Tuning an antibody against a bacterial helix-turn-helix protein

The target is a bacterial protein containing a cro/C1-type helix-turn-helix (HTH) domain, and the sequence here may cover just one domain of it. The binder is an antibody Fv.

Target sequence: MENLKYNKIKVALAERDLSNKWLANKLGKTEMTVSRWVSNKCQPTIETLYKIAFVLEMEAKDLLSPIETLSNNKY

Starting design: VH: EVQLVQSGAEVKKPGASVKVSCKASGYTFTGYRIYWVRQAPGQGLEWIGEIYPRNGETNFNEKFKSRATLTVDTSTSTAYLELSSLRSEDTAVYYCARGPDFRYWGQGTLVTVSS VL: DIQMTQSPSSLSASVGDRVTITCKASQNININLAWFQQKPGKAPKGLIRSADELMSGVPSRFSGSGSGTDFTLTISSLQPEDFATYYCQQDRSKPYTFGQGTKVEIK

Predicted complex (target, then binder):
């Protein structure tokens, strides 16, 4: 089963032409951790999501996928 | 395509103020900070400060904090740097650039301060 | 503030030469280091970020290395269009600071 795209970190990095390495370094995290967030295999905590947004100089809410874009809400 | 287009060259006397504009296009203006950097003739680059157009939040290099004002007009997608109490050592090319890195730069605005 | 010191201040080289420029930070910046190229009358152009990541559209003859306080930009085979001034820049903390520049001139 494909991972649902709850976060838009991959899109945010791509729009800025920034790498997982760049983000990991800015946050003091491993590239593996960032890669898992980028692929939506796991999610950052809400607190960490705000740190990501701060480093990317954007709004934290814009790192979340709109609910309507998550096809077939599997709840 | 992302573009930052700055206002034209300025000649000022010591003690005056100057206001440099930076008009952005090709992206969501409120989504990215604008940095200001200057370069005196034959010298290196010096970061002045930044502004976040979404909320007007600013951060300054302490060297400029008392004399620099950063503003935005979101309706025209334009950022402004105003530098007051000009001295001859403020003669430089002033650049705007988009954060969070320096991937996109304006073309620069030469400000000359001479008596 | 983090001070960035480049060496040499200038160098003369011929087309085809290997060129190395160094940059030293006054404190540990991990890999928060970028390199810029600037030609007369133009804005700086980004070459490398995160110490060793080549930016899009930059020729592969440019490379970067280092971490902590000591960093190197290498041009493996200098081309006519590479005669310019090069700056390092730290993005560890604000205010962001630049090296004083290294001018690469044709011999």
């Amino acid at each position: 089963m494909e991972n649902l795209k709850y976060n838009k970190i991959k899109v945010a990095l791509a729009e800025r032409d920034l790498s997982n390495k760049w983000l990991a370094n800015k946050l003091g995290k491993t590239e593996m951790t960032v890669s898992r967030w980028v692929s939506n295999k796991c999610q950052p905590t809400i607190e960490t999501l705000y740190k990501i947004a701060f480093v990317l100089e954007m709004e934290a809410k814009d790192l979340l996928s709109p609910i309507e874009t998550l096809s077939n809400n599997k709840y | 395509e992302v573009q930052l287009v700055q206002s034209g060259a300025e000649v000022k006397k010591p003690g005056a103020s100057v206001k440099v504009s930076c008009k952005a296009s090709g992206y969501t203006f409120t989504g990215y900070r604008i940095y200001w950097v200057r370069q005196a003739p034959g010298q290196g680059l010096e970061w002045i400060g930044e502004i976040y157009p979404r909320n007007g939040e600013t951060n300054f290099n302490e060297k400029f904090k008392s004399r620099a004002t950063l503003t935005v007009d979101t309706s025209t997608s334009t950022a402004y740097l105003e530098l007051s109490s000009l001295r001859s050592e403020d003669t430089a090319v002033y650049y705007c650039a988009r954060g969070p890195d320096f991937r996109y730069w304006g073309q620069g605005t030469l400000v000359t301060v001479s008596s | 503030d983090i001070q960035m010191t480049q060496s040499p201040s200038s160098l003369s080289a011929s087309v085809g030469d290997r060129v190395t420029i160094t940059c030293k930070a006054s404190q540990n910046i991990n890999i928060n280091l970028a390199w810029f190229q600037q030609k007369p009358g133009k804005a700086p152009k980004g070459l490398i970020r995160s110490a060793d990541e080549l930016m899009s559209g930059v020729p592969s003859r440019f490379s970067g290395s280092g971490s902590g306080t000591d960093f190197t930009l290498t041009i493996s085979s200098l081309q006519p269009e590479d005669f310019a001034t090069y700056y390092c820049q730290q993005d560890r903390s604000k205010p962001y600071t630049f090296g004083q520049g290294t001018k690469v001139e044709i011999k």

The site spans two helix-and-loop stretches, E15 to K26 and V55 to K61. It is rich in charge, with acidic D17, E57 and E59 in the loops and basic R16, K21 and K26 on helices.

Antibody residues carry H: or L: for the heavy or light chain, and target residues have no prefix. Numbering is sequential along each chain, with no antibody numbering scheme. Every structure and binding effect here is a computational prediction, with no experimental measurement behind it. Each round modifies the running best, initially the starting design.

1. How does binding shift, if at all, with L:D52E + L:K94R? Predicted binding drops, and the starting design stays. L:D52 in CDR-L2 forms a salt bridge with K21, and L:K94 in CDR-L3 forms one with E57. Both substitutions preserve charge, yet the variant cannot be placed reliably on the target. Side-chain length and shape may matter here, though either change could be responsible.

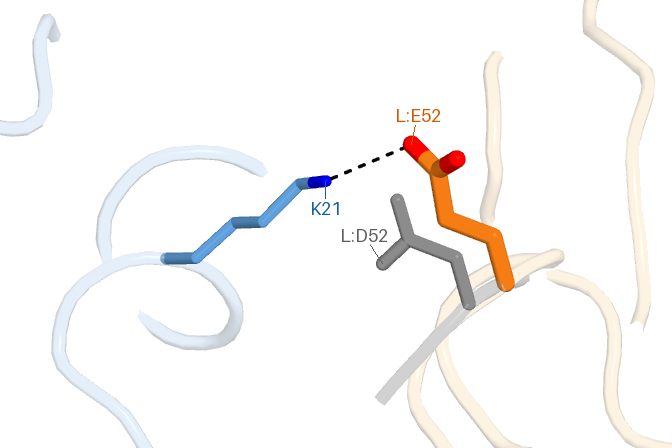
L:D52E near K21, with the old side chain gray, the new one orange and target residues blue. Only one of the repeated predictions is pictured each time, with dashes for its possible hydrogen bonds; the text counts only contacts that most of the models share.

2. In which direction does H:Y32F + H:D101F push binding? Upward, by prediction, and the pair joins the running best. In CDR-H1, H:F32 rests against R16 as the tyrosine did. In CDR-H3, H:D101 only grazed R16 and L18, and H:F101 just brushes L18. Elsewhere, H:R98 gains a hydrogen bond to the E15 backbone, H:P100 meets W22 and L:S50 meets K21, while L:D91 loses its salt bridge with K26. Shedding polar groups may let the loops settle better, but neither substitution can take the credit alone.

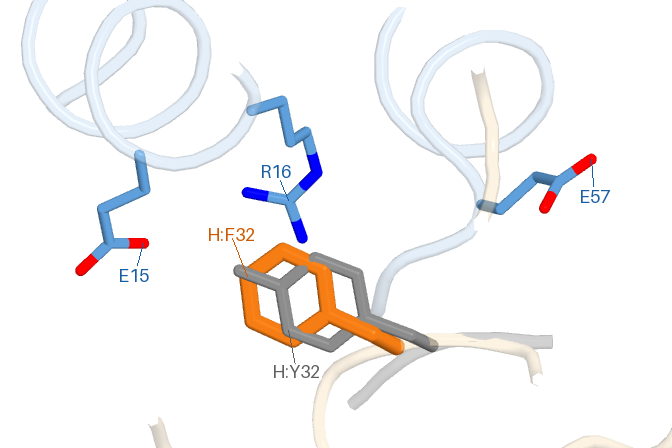
H:Y32F with target residues E15, R16 and E57.

3. Is L:N32S something I'd regret ordering? No, predicted binding improves greatly, and the serine is carried forward. This CDR-L1 position hydrogen-bonds to N25 both before and after, and neighboring L:I31 gains a contact with K21. A plausible reading is that serine makes the same bond in less space, letting the loop sit more snugly against the helix.

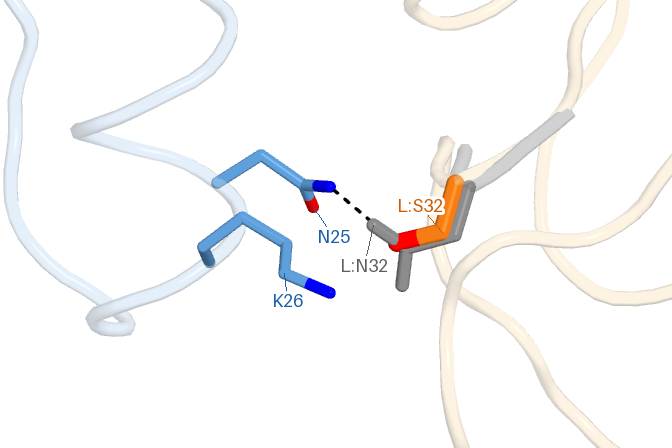
L:N32S with target residues N25 and K26.

4. Does H:R33K + H:R103G reduce how well the binder holds on? No, the modelled hold becomes firmer, and both substitutions enter the running best. In CDR-H1, H:K33 lies against E57 as the arginine did. In CDR-H3, H:R103 had a salt bridge with D17, which glycine hardly reaches. However, H:F101 now leans on D17 and L:E53 on K21, while H:P100 leaves W22. Removing a bulky side chain may allow repacking that outweighs the lost bridge, though the lysine could also contribute.

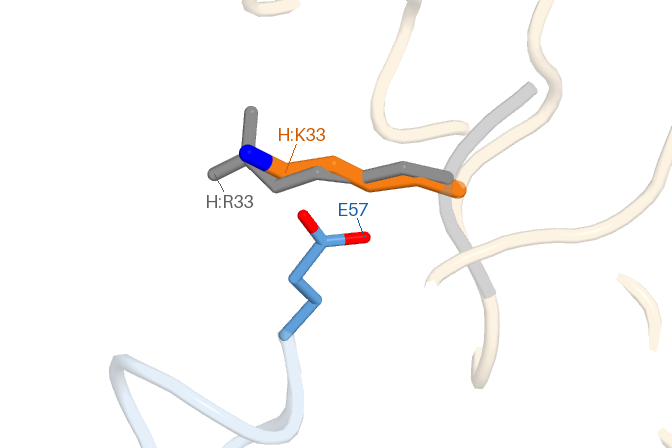
H:R33K with target residue E57.

5. Imagine a version that differs from the running best only by L:E53P. How would its affinity compare? It is predicted to be much lower, so the glutamate stays. L:E53 in CDR-L2 hydrogen-bonds to S19 and rests on K21, whereas proline only skims K21. H:F101 trades D17 for W22 and L:R49 bonds to the R16 backbone, but H:P100 loses L56 and L:I31 loses K21. Proline has no polar group to offer S19, and its rigid ring may also distort the loop.

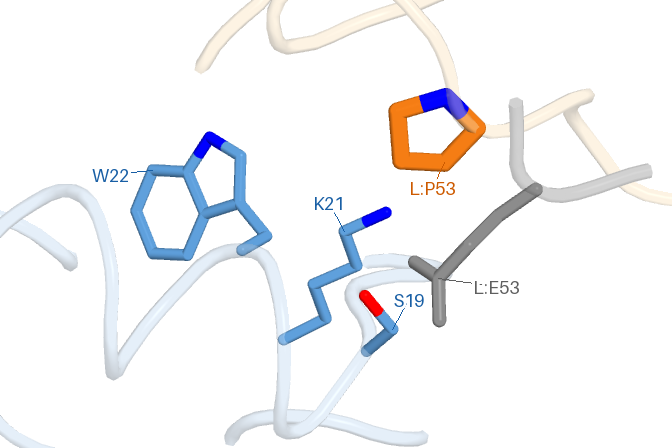
L:E53P with target residues S19, K21 and W22.

6. What happens to binding with H:P100Y + L:I31S? The computed binding falls sharply, and neither is kept. H:P100 in CDR-H3 nestles against R16, L56 and E57, linking both stretches of the site, while L:I31 in CDR-L1 covers K21 and N25. The variant has no dependable bound arrangement. Tyrosine may be too big for the proline's niche, and serine offers less nonpolar surface than isoleucine.

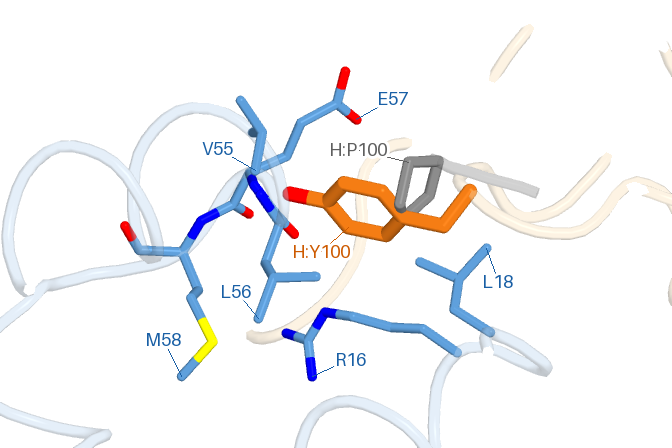
H:P100Y, overlaid on the earlier design's pose, with R16, L18, V55, L56, E57 and M58.

7. Which way does H:R54N + H:Y104N move binding? Predicted binding stays about where it is, and so does the running best. H:R54 in CDR-H2 forms a salt bridge with E59 but also sits near the like-charged K61. Asparagine scarcely reaches E59, so the attraction and repulsion it gives up may roughly cancel. In CDR-H3, H:Y104 only brushed E15 and D17, and H:N104 remains at the fringe of D17.

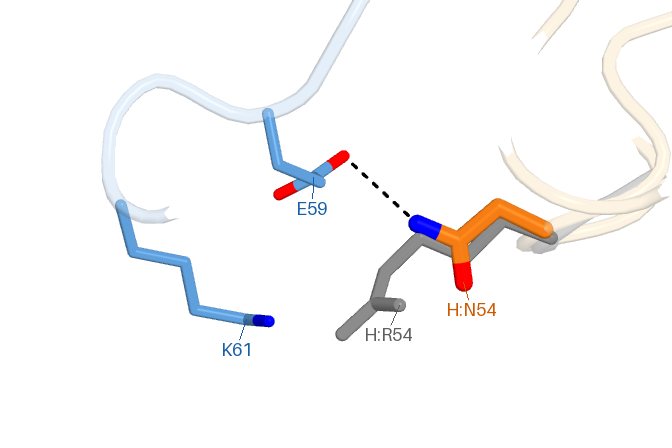
H:R54N with target residues E59 and K61.

8. Would I regret ordering L:K94R by itself? Probably, since predicted binding gets much worse, and the lysine stays. L:K94 forms a salt bridge with E57, but with arginine the complex cannot be modelled with confidence. Because the charge is unchanged, the broader guanidinium group probably fits poorly among the side chains around E57. This substitution may also account for the drop in round 1.

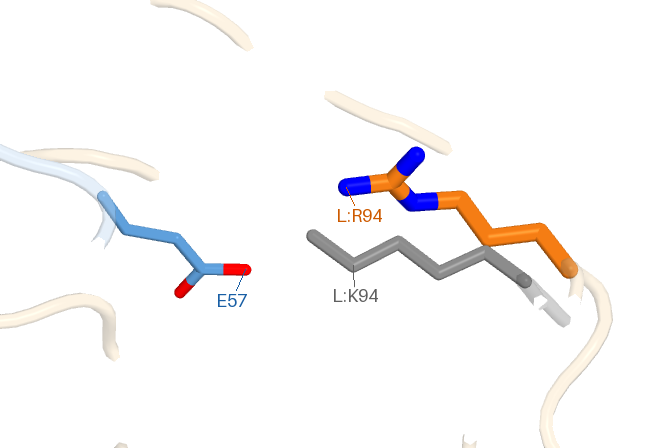
L:K94R, overlaid on the earlier design's pose, with E57.

9. Does H:K33Y + L:D52W loosen the binder's grip? Yes, the predicted grip is far weaker, and the pair is dropped. H:K33 lies against E57 and L:D52 pairs with K21, so each faces an opposite charge. With large, neutral aromatics in their place, no trustworthy binding geometry emerges. Lost charge complementarity and added bulk are both plausible causes, at either position.

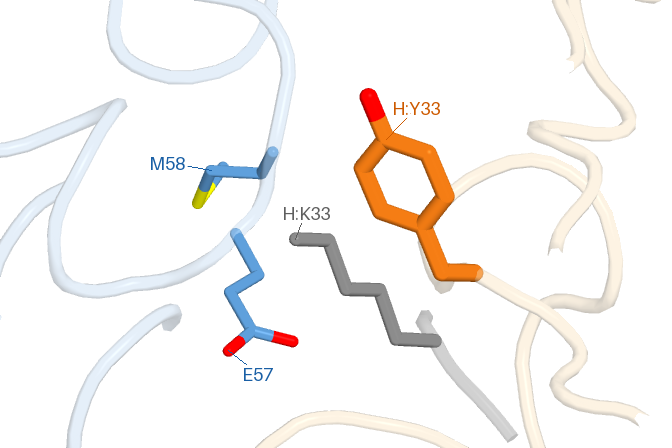
H:K33Y with target residues E57 and M58.

10. How would a version carrying H:G103A + L:R92F compare in affinity? Its expected affinity is much lower, so the running best stands. H:G103 only grazed D17, as L:R92 in CDR-L3 did K26, and neither replacement keeps a consistent contact. H:F101 gains W22 and L:Y96 bonds to E57, but H:Y52 and H:R54 lose their polar links to E59, and H:P100 leaves L56. These marginal positions may help shape the loops, although their own contacts do not explain the result.

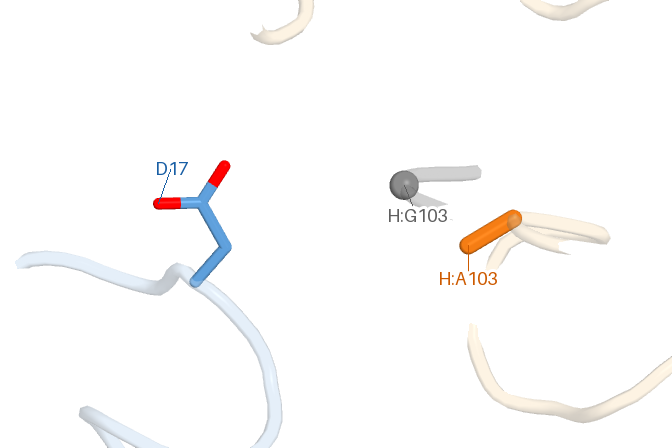
H:G103A with target residue D17.

11. Does binding shift with H:Y104L + L:S32K? It shifts steeply downward in the prediction, and both are discarded. H:Y104 was at the edge of E15 and D17, while L:S32 hydrogen-bonded to N25. The variant's position on the target is uncertain. Lysine is the likelier culprit, since it puts a long, positive side chain near K26, but the leucine is not ruled out.

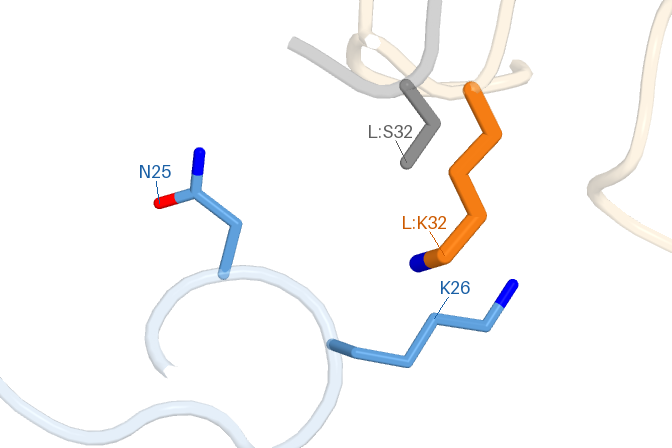
L:S32K with target residues N25 and K26.

12. Where does H:Y35R + L:S32D push binding? Far downward, as modelled, so neither is adopted. H:Y35 in CDR-H1 both hydrogen-bonds to E57 and presses against it, and arginine replaces this with a salt bridge. L:D32 keeps the bond to N25 and pairs with K26, as L:D91 now does too. Meanwhile H:Y52 loses its bond to E59, H:P100 leaves L56 and H:F101 leaves D17. The new salt bridges apparently cannot make up for the disturbed fit.

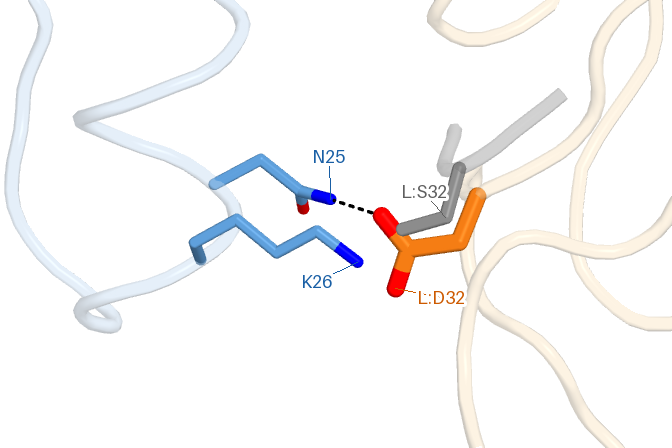
L:S32D with target residues N25 and K26.

13. Is H:E50N an order I'd come to regret? Probably, as computed binding is much poorer, and the glutamate remains. H:E50 in CDR-H2 sits close to the like-charged E57. Asparagine removes that apparent repulsion but makes no lasting target contact, while H:Y52 loses its bond to E59 and L:E53 slips off K21. The glutamate may help organize the antibody's own side chains around E57, though the target contacts alone cannot show this.

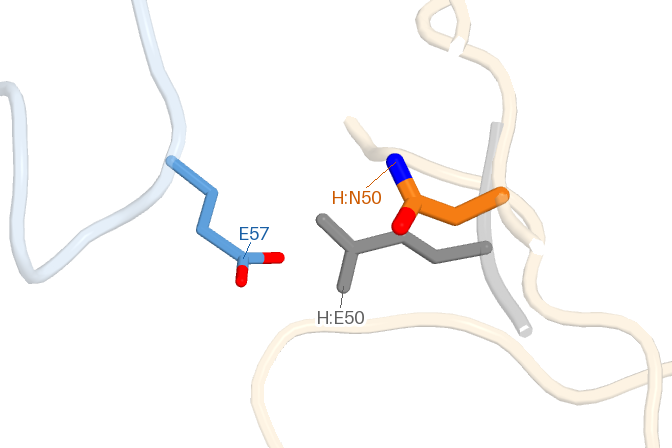
H:E50N with target residue E57.

14. Does H:R54V + L:S32D weaken the hold? Yes, the predicted hold is reduced, and the running best is unchanged. Valine still touches E59 but gives up both the salt bridge and the repulsion from K61. L:D32 again bonds to N25 and joins L:D91 in pairing with K26. H:Y52 gains contact with M58 and a bond to the E59 backbone, while H:F101 loses D17. Since H:R54 was replaced with little net effect in round 7, suspicion falls on the aspartate, though it is not tested alone.

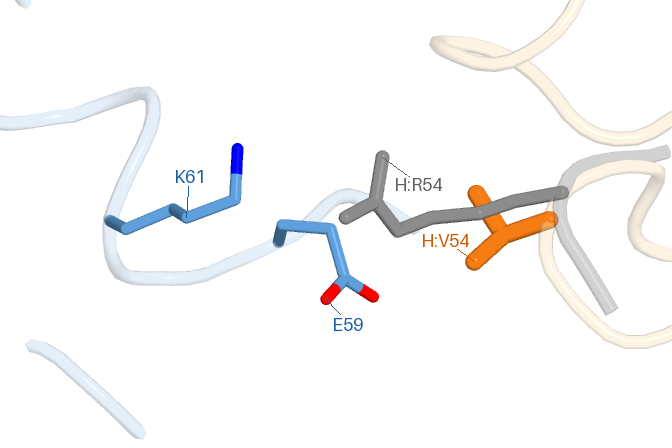
H:R54V with target residues E59 and K61.

15. Picture the running best with only L:R49F added. How does its affinity compare? Predicted affinity is far lower, so the arginine is retained. Although a framework residue, L:R49 stretches along D17, L18 and S19 and hydrogen-bonds to S19. With phenylalanine, no convincing complex appears. A rigid, nonpolar ring cannot make that bond and probably suits this largely polar loop poorly.

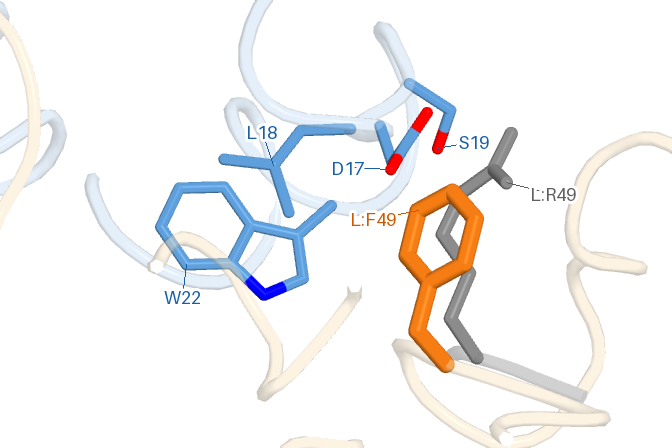
L:R49F, overlaid on the earlier design's pose, with D17, L18, S19 and W22.

16. How does binding respond to H:P100Y + L:I31Q? It is predicted to fall a long way, and the pair is set aside. The substitutions replace the proline against R16, L56 and E57 and the isoleucine against K21 and N25, and the bound orientation becomes unclear. The tyrosine shared with round 6 is a natural suspect, but both rounds also make L:I31 polar, so the effects remain entangled.

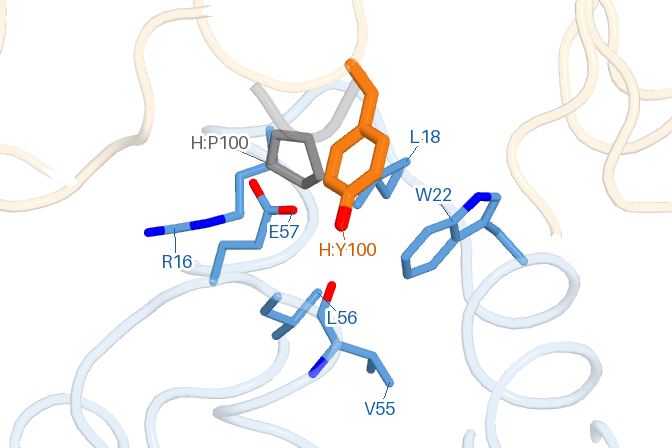
H:P100Y, overlaid on the earlier design's pose, with R16, L18, W22, V55, L56 and E57.

17. In which direction does L:S32R push binding? Strongly downward, by prediction, and the serine stays. L:S32 hydrogen-bonds to N25, whereas the arginine variant finds no reliable seat on the target. As with lysine in round 11, a long, positive side chain probably crowds this spot and repels K26. Here the substitution stands alone, so the loss belongs to this position.

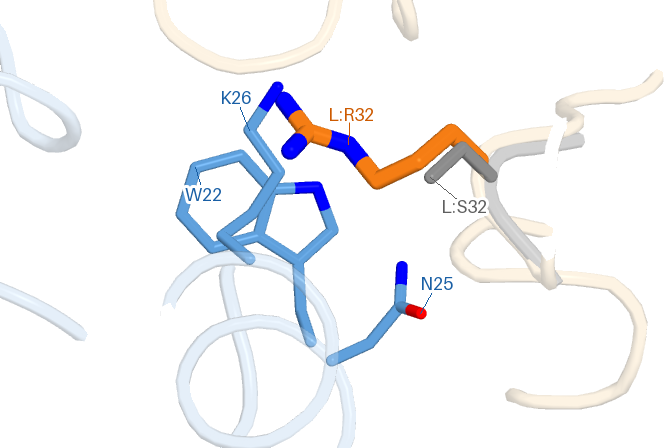
L:S32R, overlaid on the earlier design's pose, with W22, N25 and K26.

The overall best is the design from round 4, carrying H:Y32F + H:R33K + H:D101F + H:R103G + L:N32S. Its interface is modelled with confidence, and its predicted binding is far better than that of the start.

Final design: VH: EVQLVQSGAEVKKPGASVKVSCKASGYTFTGFKIYWVRQAPGQGLEWIGEIYPRNGETNFNEKFKSRATLTVDTSTSTAYLELSSLRSEDTAVYYCARGPFFGYWGQGTLVTVSS VL: DIQMTQSPSSLSASVGDRVTITCKASQNINISLAWFQQKPGKAPKGLIRSADELMSGVPSRFSGSGSGTDFTLTISSLQPEDFATYYCQQDRSKPYTFGQGTKVEIK

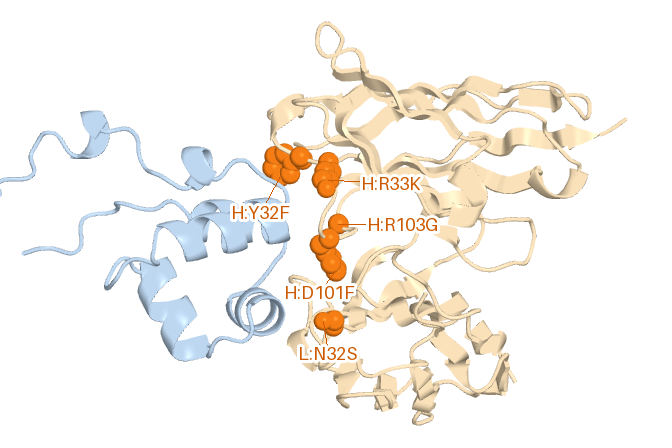
The whole final complex, with the target pale blue, the binder pale orange and side chains that differ from the start as orange spheres.

So what does this target want? Along the K21 to K26 helix, the predictions favor a small, neutral hydrogen-bonding side chain at L:32, with serine facing N25. Nearby, they favor keeping nonpolar L:I31 and acidic L:D52 and L:E53 around K21. The D17 to S19 loop suits the long, polar L:R49, with L:E53 also bonding to S19.

Around E57, the predictions favor lysine at L:94 and glutamate at H:50, alongside H:Y35, H:K33 and compact H:P100, while H:Y52 bonds to E59. Across E15 to L18, they favor phenylalanines at H:32 and H:101 with glycine at H:103, although these were all introduced in pairs. H:R54 and H:Y104 look more negotiable.

The changes to avoid are arginine at L:32 or L:94, proline at L:53, phenylalanine at L:49 and asparagine at H:50, each of which sharply lowers predicted binding by itself. Bulky aromatics at H:100, H:33 and L:52 are suspect on paired evidence only. Overall, the predictions favor a close fit over extra salt bridges.